Designing an antibody Fv against a bacterial Fic family protein

The target was a bacterial Fic family protein, or possibly one domain of it: MTFPVSEQVTEQVKKLVKVLDKEMDRQEIQNKLGLSHRENFRSNYLKPALNVGFVEMTIPDKPNSSLQKYRLTILGKQLKGKL

The starting Fv, numbered sequentially along each chain: VH: DVQLQESGPSLVKPSQTLSLTCSVTGDGQTSGLKSWIRKFPGNRLEYMGFVFDEILIYYNPSLKSRISITRDTSKNQYYLDLNSVTTEDTATYYCANGKLDYWGQGTLVTVSA VL: DIVLTQSPATLSVTPGNSVSLSCRASQSVDIYLHWYQQKSHESPRLLIKYRKVLESGIPSRFSGSGSGTDFTLSINSVETEDFGMYFCQQSNELPITFGGGTKLEIK

This is the structural model for those sequences.
């Protein structure tokens, strides 16, 4: 059984990729998405985008840093250009 | 554990199309980002391009319109076609995961008359 | 395209000594610089990602530093299995590019 690619690129991930510009911290991204619930953002937007490889951390050696920001990867930029 | 293995001809004549297959085995994933990279004699590495399922395709501009990268989801295989080859396309060809963390063993393709 | 220049081209070392390998980018790649090892008749092996994050299973004698345009791979107390080619690679922009490599060989 195979899963279609559309299940790996959800509407939530597309929305994240659309709003992510340069480097943004979690709160900036959540504000642009209109999301107040941190766990919903992490589980349904951020973590899937990181796992597929559309988004990457600016401080990857300290994932929980309070200074952490996120940017689009080269793959994420390609996806954004098609949206 | 993901494993990648390149296969195809080891000798191709100039002006022909070089066609290679990357067979992916291992755990569960039926889709994902795969890349092709080649290493010339003299140890120069060139990133050729990637495919992410049927949604995203990228080709290095250095290869212009000579390159095609495709996949067959049912066989979990990825294909590289390089058209109109010359002796300058002689290289070891690798497929790899998109993060370039897992590479196949590589296959040497010699382009010679 | 971002050009990565590695130096020296060849580095001869006696096992037990420490070495540093240089990678210089033609423009900033921020932290998005990675290091690979390739031994004879093997495929490239990822050692270090994001300039300094050690890949799982890589010995701690390997370390990386730098940012922007100037990066260093360090090997503390070289072992005989460390000889081979070392490449840097940037992922800050497409196309992905690699350095020309440094050959680490026994003195």
């Amino acid at each position: 059984m195979t899963f279609p690619v559309s299940e790996q690129v959800t509407e939530q991930v597309k929305k994240l990729v659309k709003v992510l510009d340069k480097e943004m911290d979690r709160q900036e991204i959540q504000n642009k998405l209109g999301l107040s619930h941190r766990e919903n953002f992490r589980s349904n937007y951020l973590k899937p985008a990181l796992n597929v490889g559309f988004v990457e951390m600016t401080i990857p050696d300290k994932p929980n840093s309070s200074l952490q920001k996120y940017r689009l990867t080269i793959l994420g930029k390609q996806l954004k250009g098609k949206l | 554990d993901v494993q990648l293995q390149e296969s195809g001809p080891s000798l191709v004549k100039p002006s022909q199309t070089l066609s290679l297959t990357c067979s992916v085995t291992g755990d569960g994933q039926t889709s994902g980002l795969k890349s092709w990279i080649r290493k010339f004699p003299g140890n120069r590495l060139e990133y050729m391009g990637f495919v992410f399922d049927e949604i995203l395709i990228y080709y290095n501009p250095s290869l212009k319109s000579r390159i095609s990268i495709t996949r067959d989801t049912s066989k979990n295989q990825y294909y590289l076609d390089l058209n109109s080859v010359t002796t300058e396309d002689t290289a070891t060809y690798y497929c790899a995961n998109g993060k370039l963390d897992y590479w196949g063993q590589g296959t040497l393709v010699t382009v010679s008359a | 395209d971002i050009v990565l220049t590695q130096s020296p081209a060849t580095l001869s070392v006696t096992p037990g000594n420490s070495v540093s390998l240089s990678c210089r980018a033609s423009q900033s790649v921020d932290i998005y610089l990675h290091w690979y090892q390739q031994k004879s008749h093997e495929s490239p092996r990822l050692l270090i990602k994001y300039r300094k994050v050690l890949e799982s299973g890589i010995p701690s004698r390997f370390s990386g530093s730098g940012s922007g345009t100037d990066f260093t791979l360090s090997i503390n107390s070289v072992e005989t299995e460390d000889f081979g080619m070392y490449f840097c690679q940037q992922s800050n922009e497409l196309p992905i590019t690699f350095g020309g490599g440094t050959k680490l060989e026994i003195k």

All structures and outcomes here were computed predictions, and none was confirmed by experiment.

1. The first mutant was heavy-chain S31->N + light-chain I96->L. S31, in CDR-H1, hydrogen-bonded to target Q8, and I96, in CDR-L3, rested on target I74. The pair was expected to hurt. N31 instead lay against target V52 and bonded to its backbone, while L96 stayed on I74. The new bond may have been a poor trade.

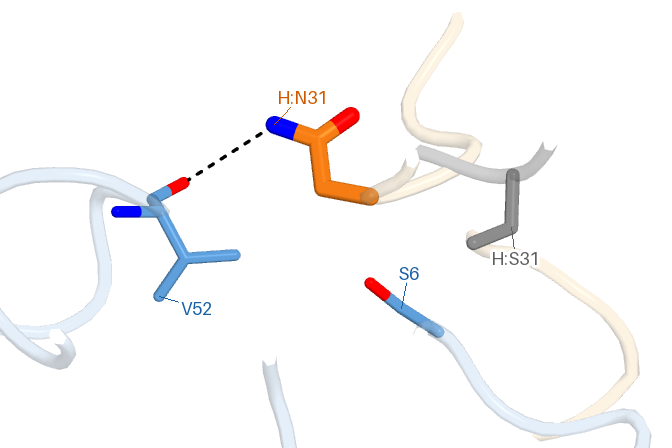
Heavy-chain S31->N near target S6 and V52, with the old binder overlaid on the new pose, the old side chain gray, the new one orange and target residues blue. Only one of the repeated predictions is pictured each time, with dashes for its possible hydrogen bonds; the description keeps to bonds found in a majority of the models.

2. Next came heavy-chain T30->A + light-chain Y32->H. T30 had no stable contact, while Y32 lay against target E56 and R71 and hydrogen-bonded to R71. This was also expected to hurt. In a shifted pose, A30 met target P4, H32 bonded to E56, and light-chain D30 paired with R71. Lost packing on target V5 and T58 may have outweighed these gains.

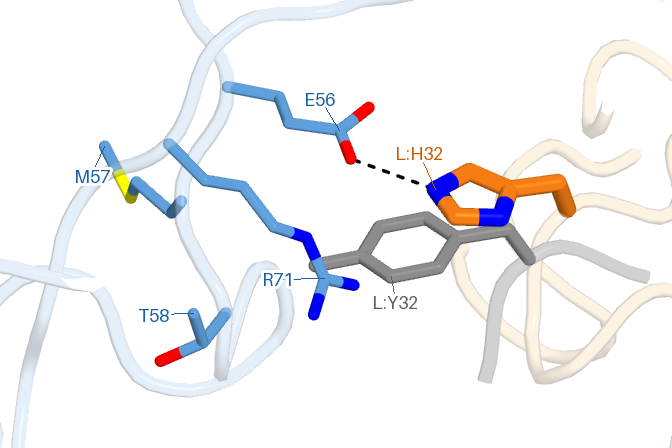
Light-chain Y32->H beside target E56, M57, T58 and R71.

3. Light-chain E93->P + L94->F altered CDR-L3, where E93 grazed target I74 and L94 sat on target I74 and Q78. The mutations were expected to hurt badly. No reliable pose emerged, so contacts offered no explanation, though proline might have distorted the loop.

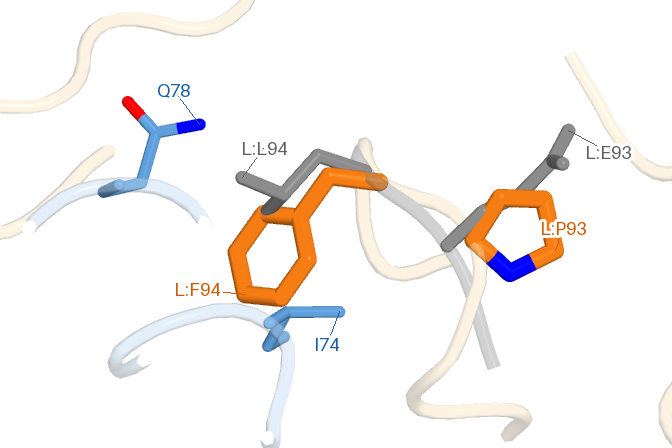
Light-chain E93->P + L94->F, overlaid on the earlier pose near target I74 and Q78.

4. In heavy-chain F52->L + light-chain I96->D, the CDR-H2 ring had nestled among target V5, V9, V52, F54 and L75, and I96 had touched target I74. This mutant was expected to hurt severely, and its pose was uncertain. Shrinking the ring or putting a charge against I74 could each have disrupted hydrophobic packing.

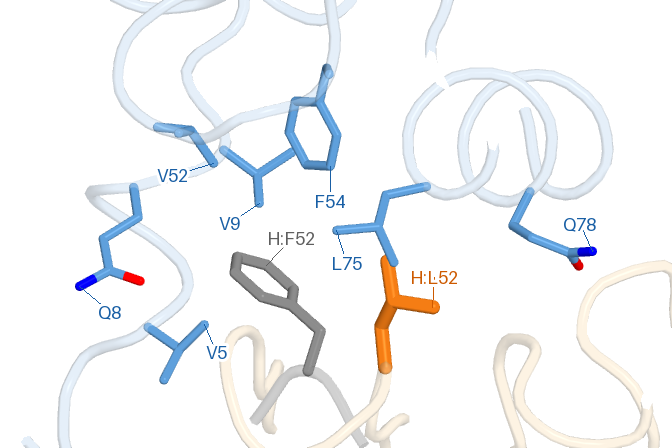
Heavy-chain F52->L among target V5, V9, V52, F54 and L75.

5. Heavy-chain F50->Y + light-chain S91->G changed a ring lying on target L75 and Q78 and a serine skimming target R71 and I74. Together they were expected to hurt. G91 remained marginal, Y50 kept only L75, and heavy-chain I55 left target V5. Perhaps the added hydroxyl fitted poorly.

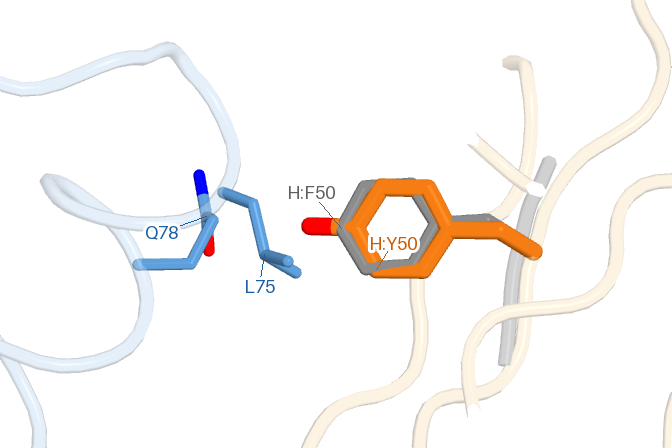
Heavy-chain F50->Y beside target L75 and Q78.

6. Heavy-chain S31->A + light-chain N92->E replaced residues that hydrogen-bonded to target Q8 and R71, respectively. Little change was expected, so the starting design remained the current lead. A31 had no lasting contact, and E92 formed a salt bridge with R71. As the pose moved, light-chain packing gains around target E56 and P60 may have balanced heavy-chain losses at target V5 and L75.

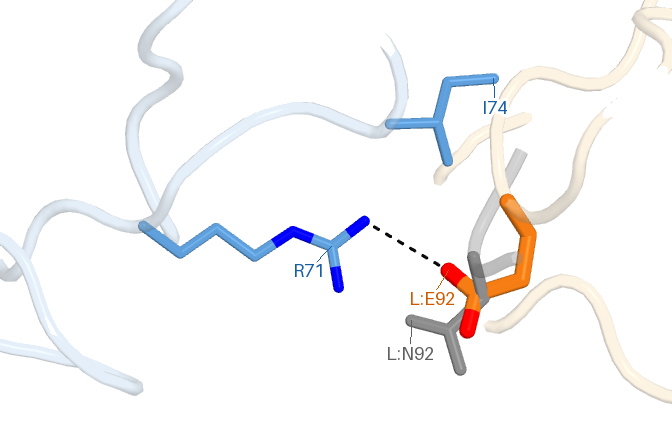
Light-chain N92->E near target R71 and I74.

7. Heavy-chain S31->G + K34->W removed the serine bonded to target Q8 and a lysine with no stable target contact. The pair was expected to help, and it became the current lead. G31 only brushed the target, and W34 made no steady contact. The pose shifted, however, bringing heavy-chain L33 onto target F54 and heavy-chain F52 onto target T10 and L79. The benefit was probably indirect, perhaps through a reshaped CDR-H1.

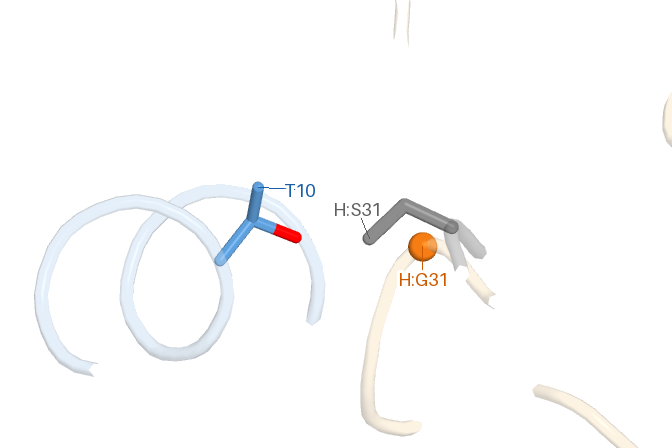
Heavy-chain S31->G near target T10, with the old binder overlaid on the new pose.

8. The next mutant was light-chain Y50->H + N92->D. Y50, in CDR-L2, lay on target E56 and P60 and hydrogen-bonded to E56, while N92 now just grazed target I74. The combination was expected to hurt. D92 gained a salt bridge to target R71, but H50 kept only P60, and heavy-chain D53 lost its salt bridge to target K14 as the pose moved. The shorter ring may have been unable to reach E56.

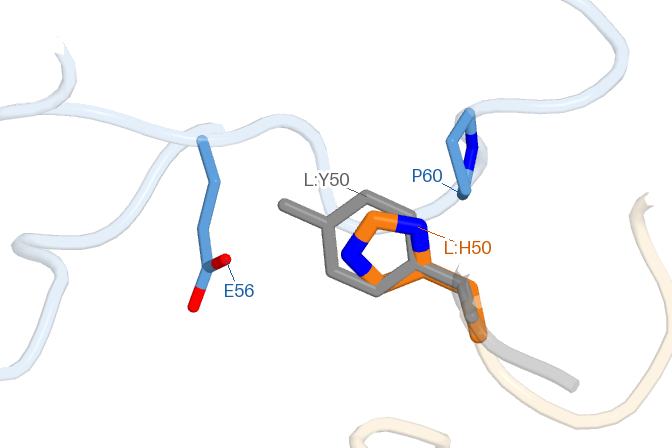
Light-chain Y50->H beside target E56 and P60.

9. Heavy-chain G31->N + G98->V added side chains where G31 skimmed target T10 and V52, and G98, in CDR-H3, skimmed target V52 and L75. No real difference was expected, and the current lead stayed. Both new residues remained peripheral. In the altered pose, gains at target S6 and V9 apparently offset losses at target T10, V52 and F54.

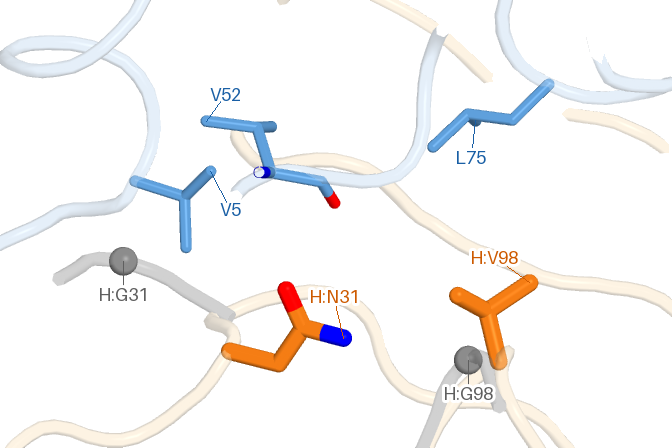
Heavy-chain G31->N + G98->V near target V5, V52 and L75, with the old binder overlaid on the new pose.

10. In heavy-chain L33->I + F52->Y, the leucine had touched target F54 and L75, and the phenylalanine target T10, V52, F54 and L79. These mutations were expected to help and entered the current lead. I33 kept the leucine's partners and added V52, while Y52 lay against target K14, F54 and L79. Plausibly, the branched isoleucine filled the hydrophobic patch better while tyrosine suited its polar edge, though their effects were not separated.

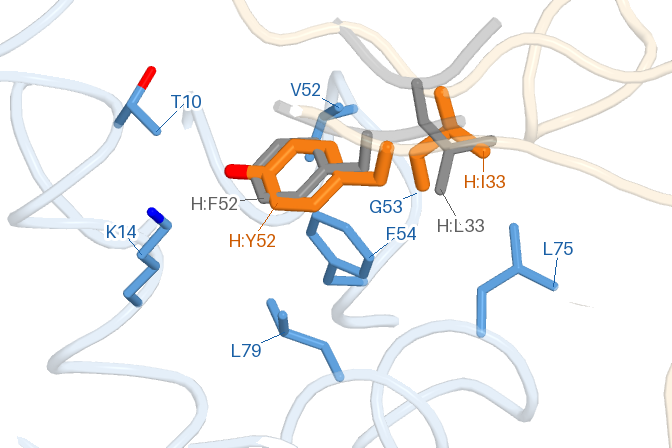
Heavy-chain L33->I + F52->Y among target K14, V52, F54, L75 and L79.

11. Heavy-chain G98->D + light-chain V53->R introduced charges where the glycine brushed target L75 and the valine rested on target P60 and D61. This was expected to hurt considerably. R53 only grazed P60 and formed no salt bridge with D61, while D98 hovered near target V52 and G53. The pose shifted, and heavy-chain I33 and Y52 lost target V52 and L79, respectively. Neither charge found a partner, which likely contributed.

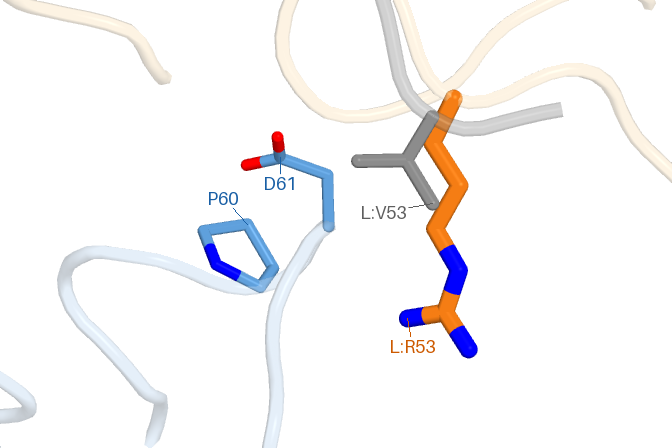
Light-chain V53->R near target P60 and D61.

12. Heavy-chain F50->Y + light-chain L94->F enlarged residues that both touched target Q78, with F50 also on target L75 and L94 on target I74. The prediction was that this would hurt. Yet both kept their partners, Y50 added a hydrogen bond to Q78, and F94 reached L75. The contacts did not explain the result.

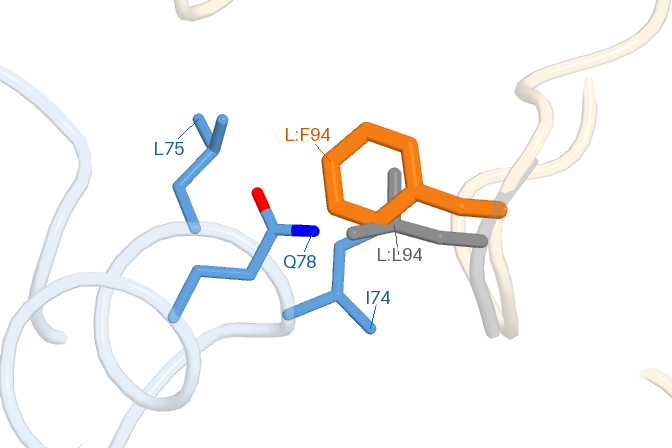
Light-chain L94->F beside target I74, L75 and Q78.

13. Heavy-chain Y52->D + I55->T made CDR-H2 more polar. Both old residues touched target K14 and L79, and Y52 also touched target F54. The pair was expected to neither help nor hurt, and it was not kept. In a new pose, D52 met target V9, T55 hydrogen-bonded to target K82, and heavy-chain E54 replaced D53 as the partner of K14. These contacts may have compensated for the missing ring.

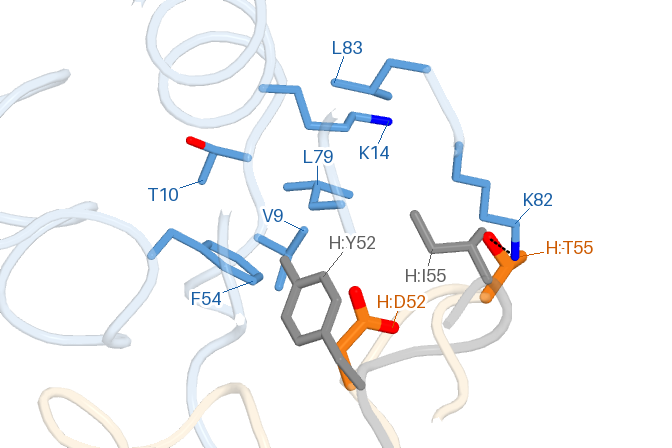
Heavy-chain Y52->D + I55->T near target V9, K14, F54, L79 and K82.

14. Heavy-chain I33->K + light-chain Y32->P replaced the isoleucine on target V52, F54 and L75 and the tyrosine on target E56 and R71. Here the mutations were expected to hurt a great deal. The pose moved, K33 bonded to the V52 backbone and kept L75 but lost F54, and P32 scarcely reached its partners. A charge in the hydrophobic patch and the loss of the polar ring were both plausible causes.

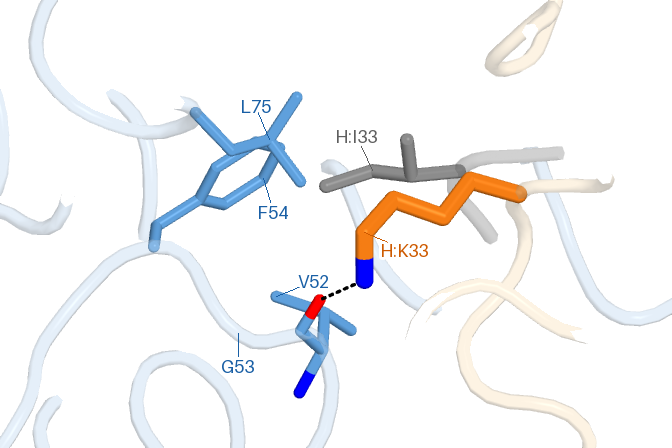
Heavy-chain I33->K among target V52, G53, F54 and L75.

15. In light-chain Y32->H + I96->F, the tyrosine had lain on target E56 and hydrogen-bonded to target R71, and the isoleucine had touched target I74. This mutant was expected to help, and it became the current lead. H32 bonded to E56, light-chain D30 paired with R71, and light-chain F96 and L94 both extended onto target L75. Because H32 had made the same bond in mutant 2, which was expected to hurt, the gain may have come from the broader F96 packing or from the changed surroundings.

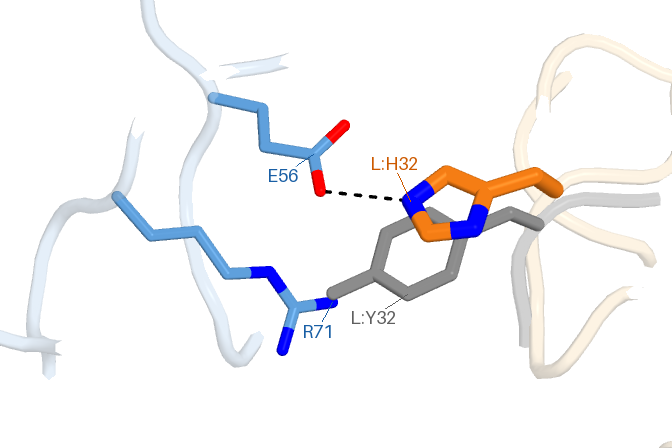
Light-chain Y32->H beside target E56 and R71.

That last mutant was the best overall, with a confident predicted interface that was expected to be far better than the starting one. It carried heavy-chain S31->G + L33->I + K34->W + F52->Y and light-chain Y32->H + I96->F.

Its sequence was: VH: DVQLQESGPSLVKPSQTLSLTCSVTGDGQTGGIWSWIRKFPGNRLEYMGFVYDEILIYYNPSLKSRISITRDTSKNQYYLDLNSVTTEDTATYYCANGKLDYWGQGTLVTVSA VL: DIVLTQSPATLSVTPGNSVSLSCRASQSVDIHLHWYQQKSHESPRLLIKYRKVLESGIPSRFSGSGSGTDFTLSINSVETEDFGMYFCQQSNELPFTFGGGTKLEIK

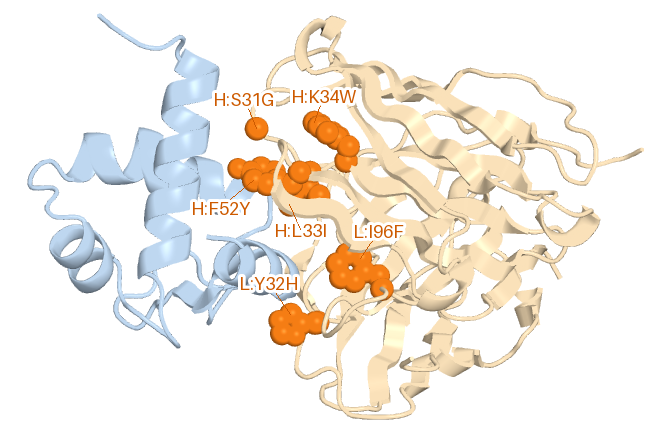
The final complex, with the target pale blue, the binder pale orange and side chains that differ from the start as orange spheres.

The predictions favored hydrophobic coverage of target V52, F54, I74, L75 and L79. This came from aliphatic side chains at heavy-chain 33, 55 and 56 and light-chain 94, and from rings at heavy-chain 50 and 52 and light-chain 96, although a more polar CDR-H2 was tolerated in another pose. Around that core, they favored complementary partners: heavy-chain D53 for target K14, and light-chain D30 for target R71, H32 and Y50 for target E56, and K52 and V53 for the target's P60 and D61 loop.

They disfavored mutants with charges at heavy-chain 33 or 98 or light-chain 53 or 96, proline at light-chain 32 or 93, tyrosine at heavy-chain 50, or phenylalanine at light-chain 94. Since the mutations came in pairs, these cautions applied to the combinations tried. An extra hydrogen bond or salt bridge was no guarantee of a predicted gain, and the favored mutants all widened the packing on the target's hydrophobic patch.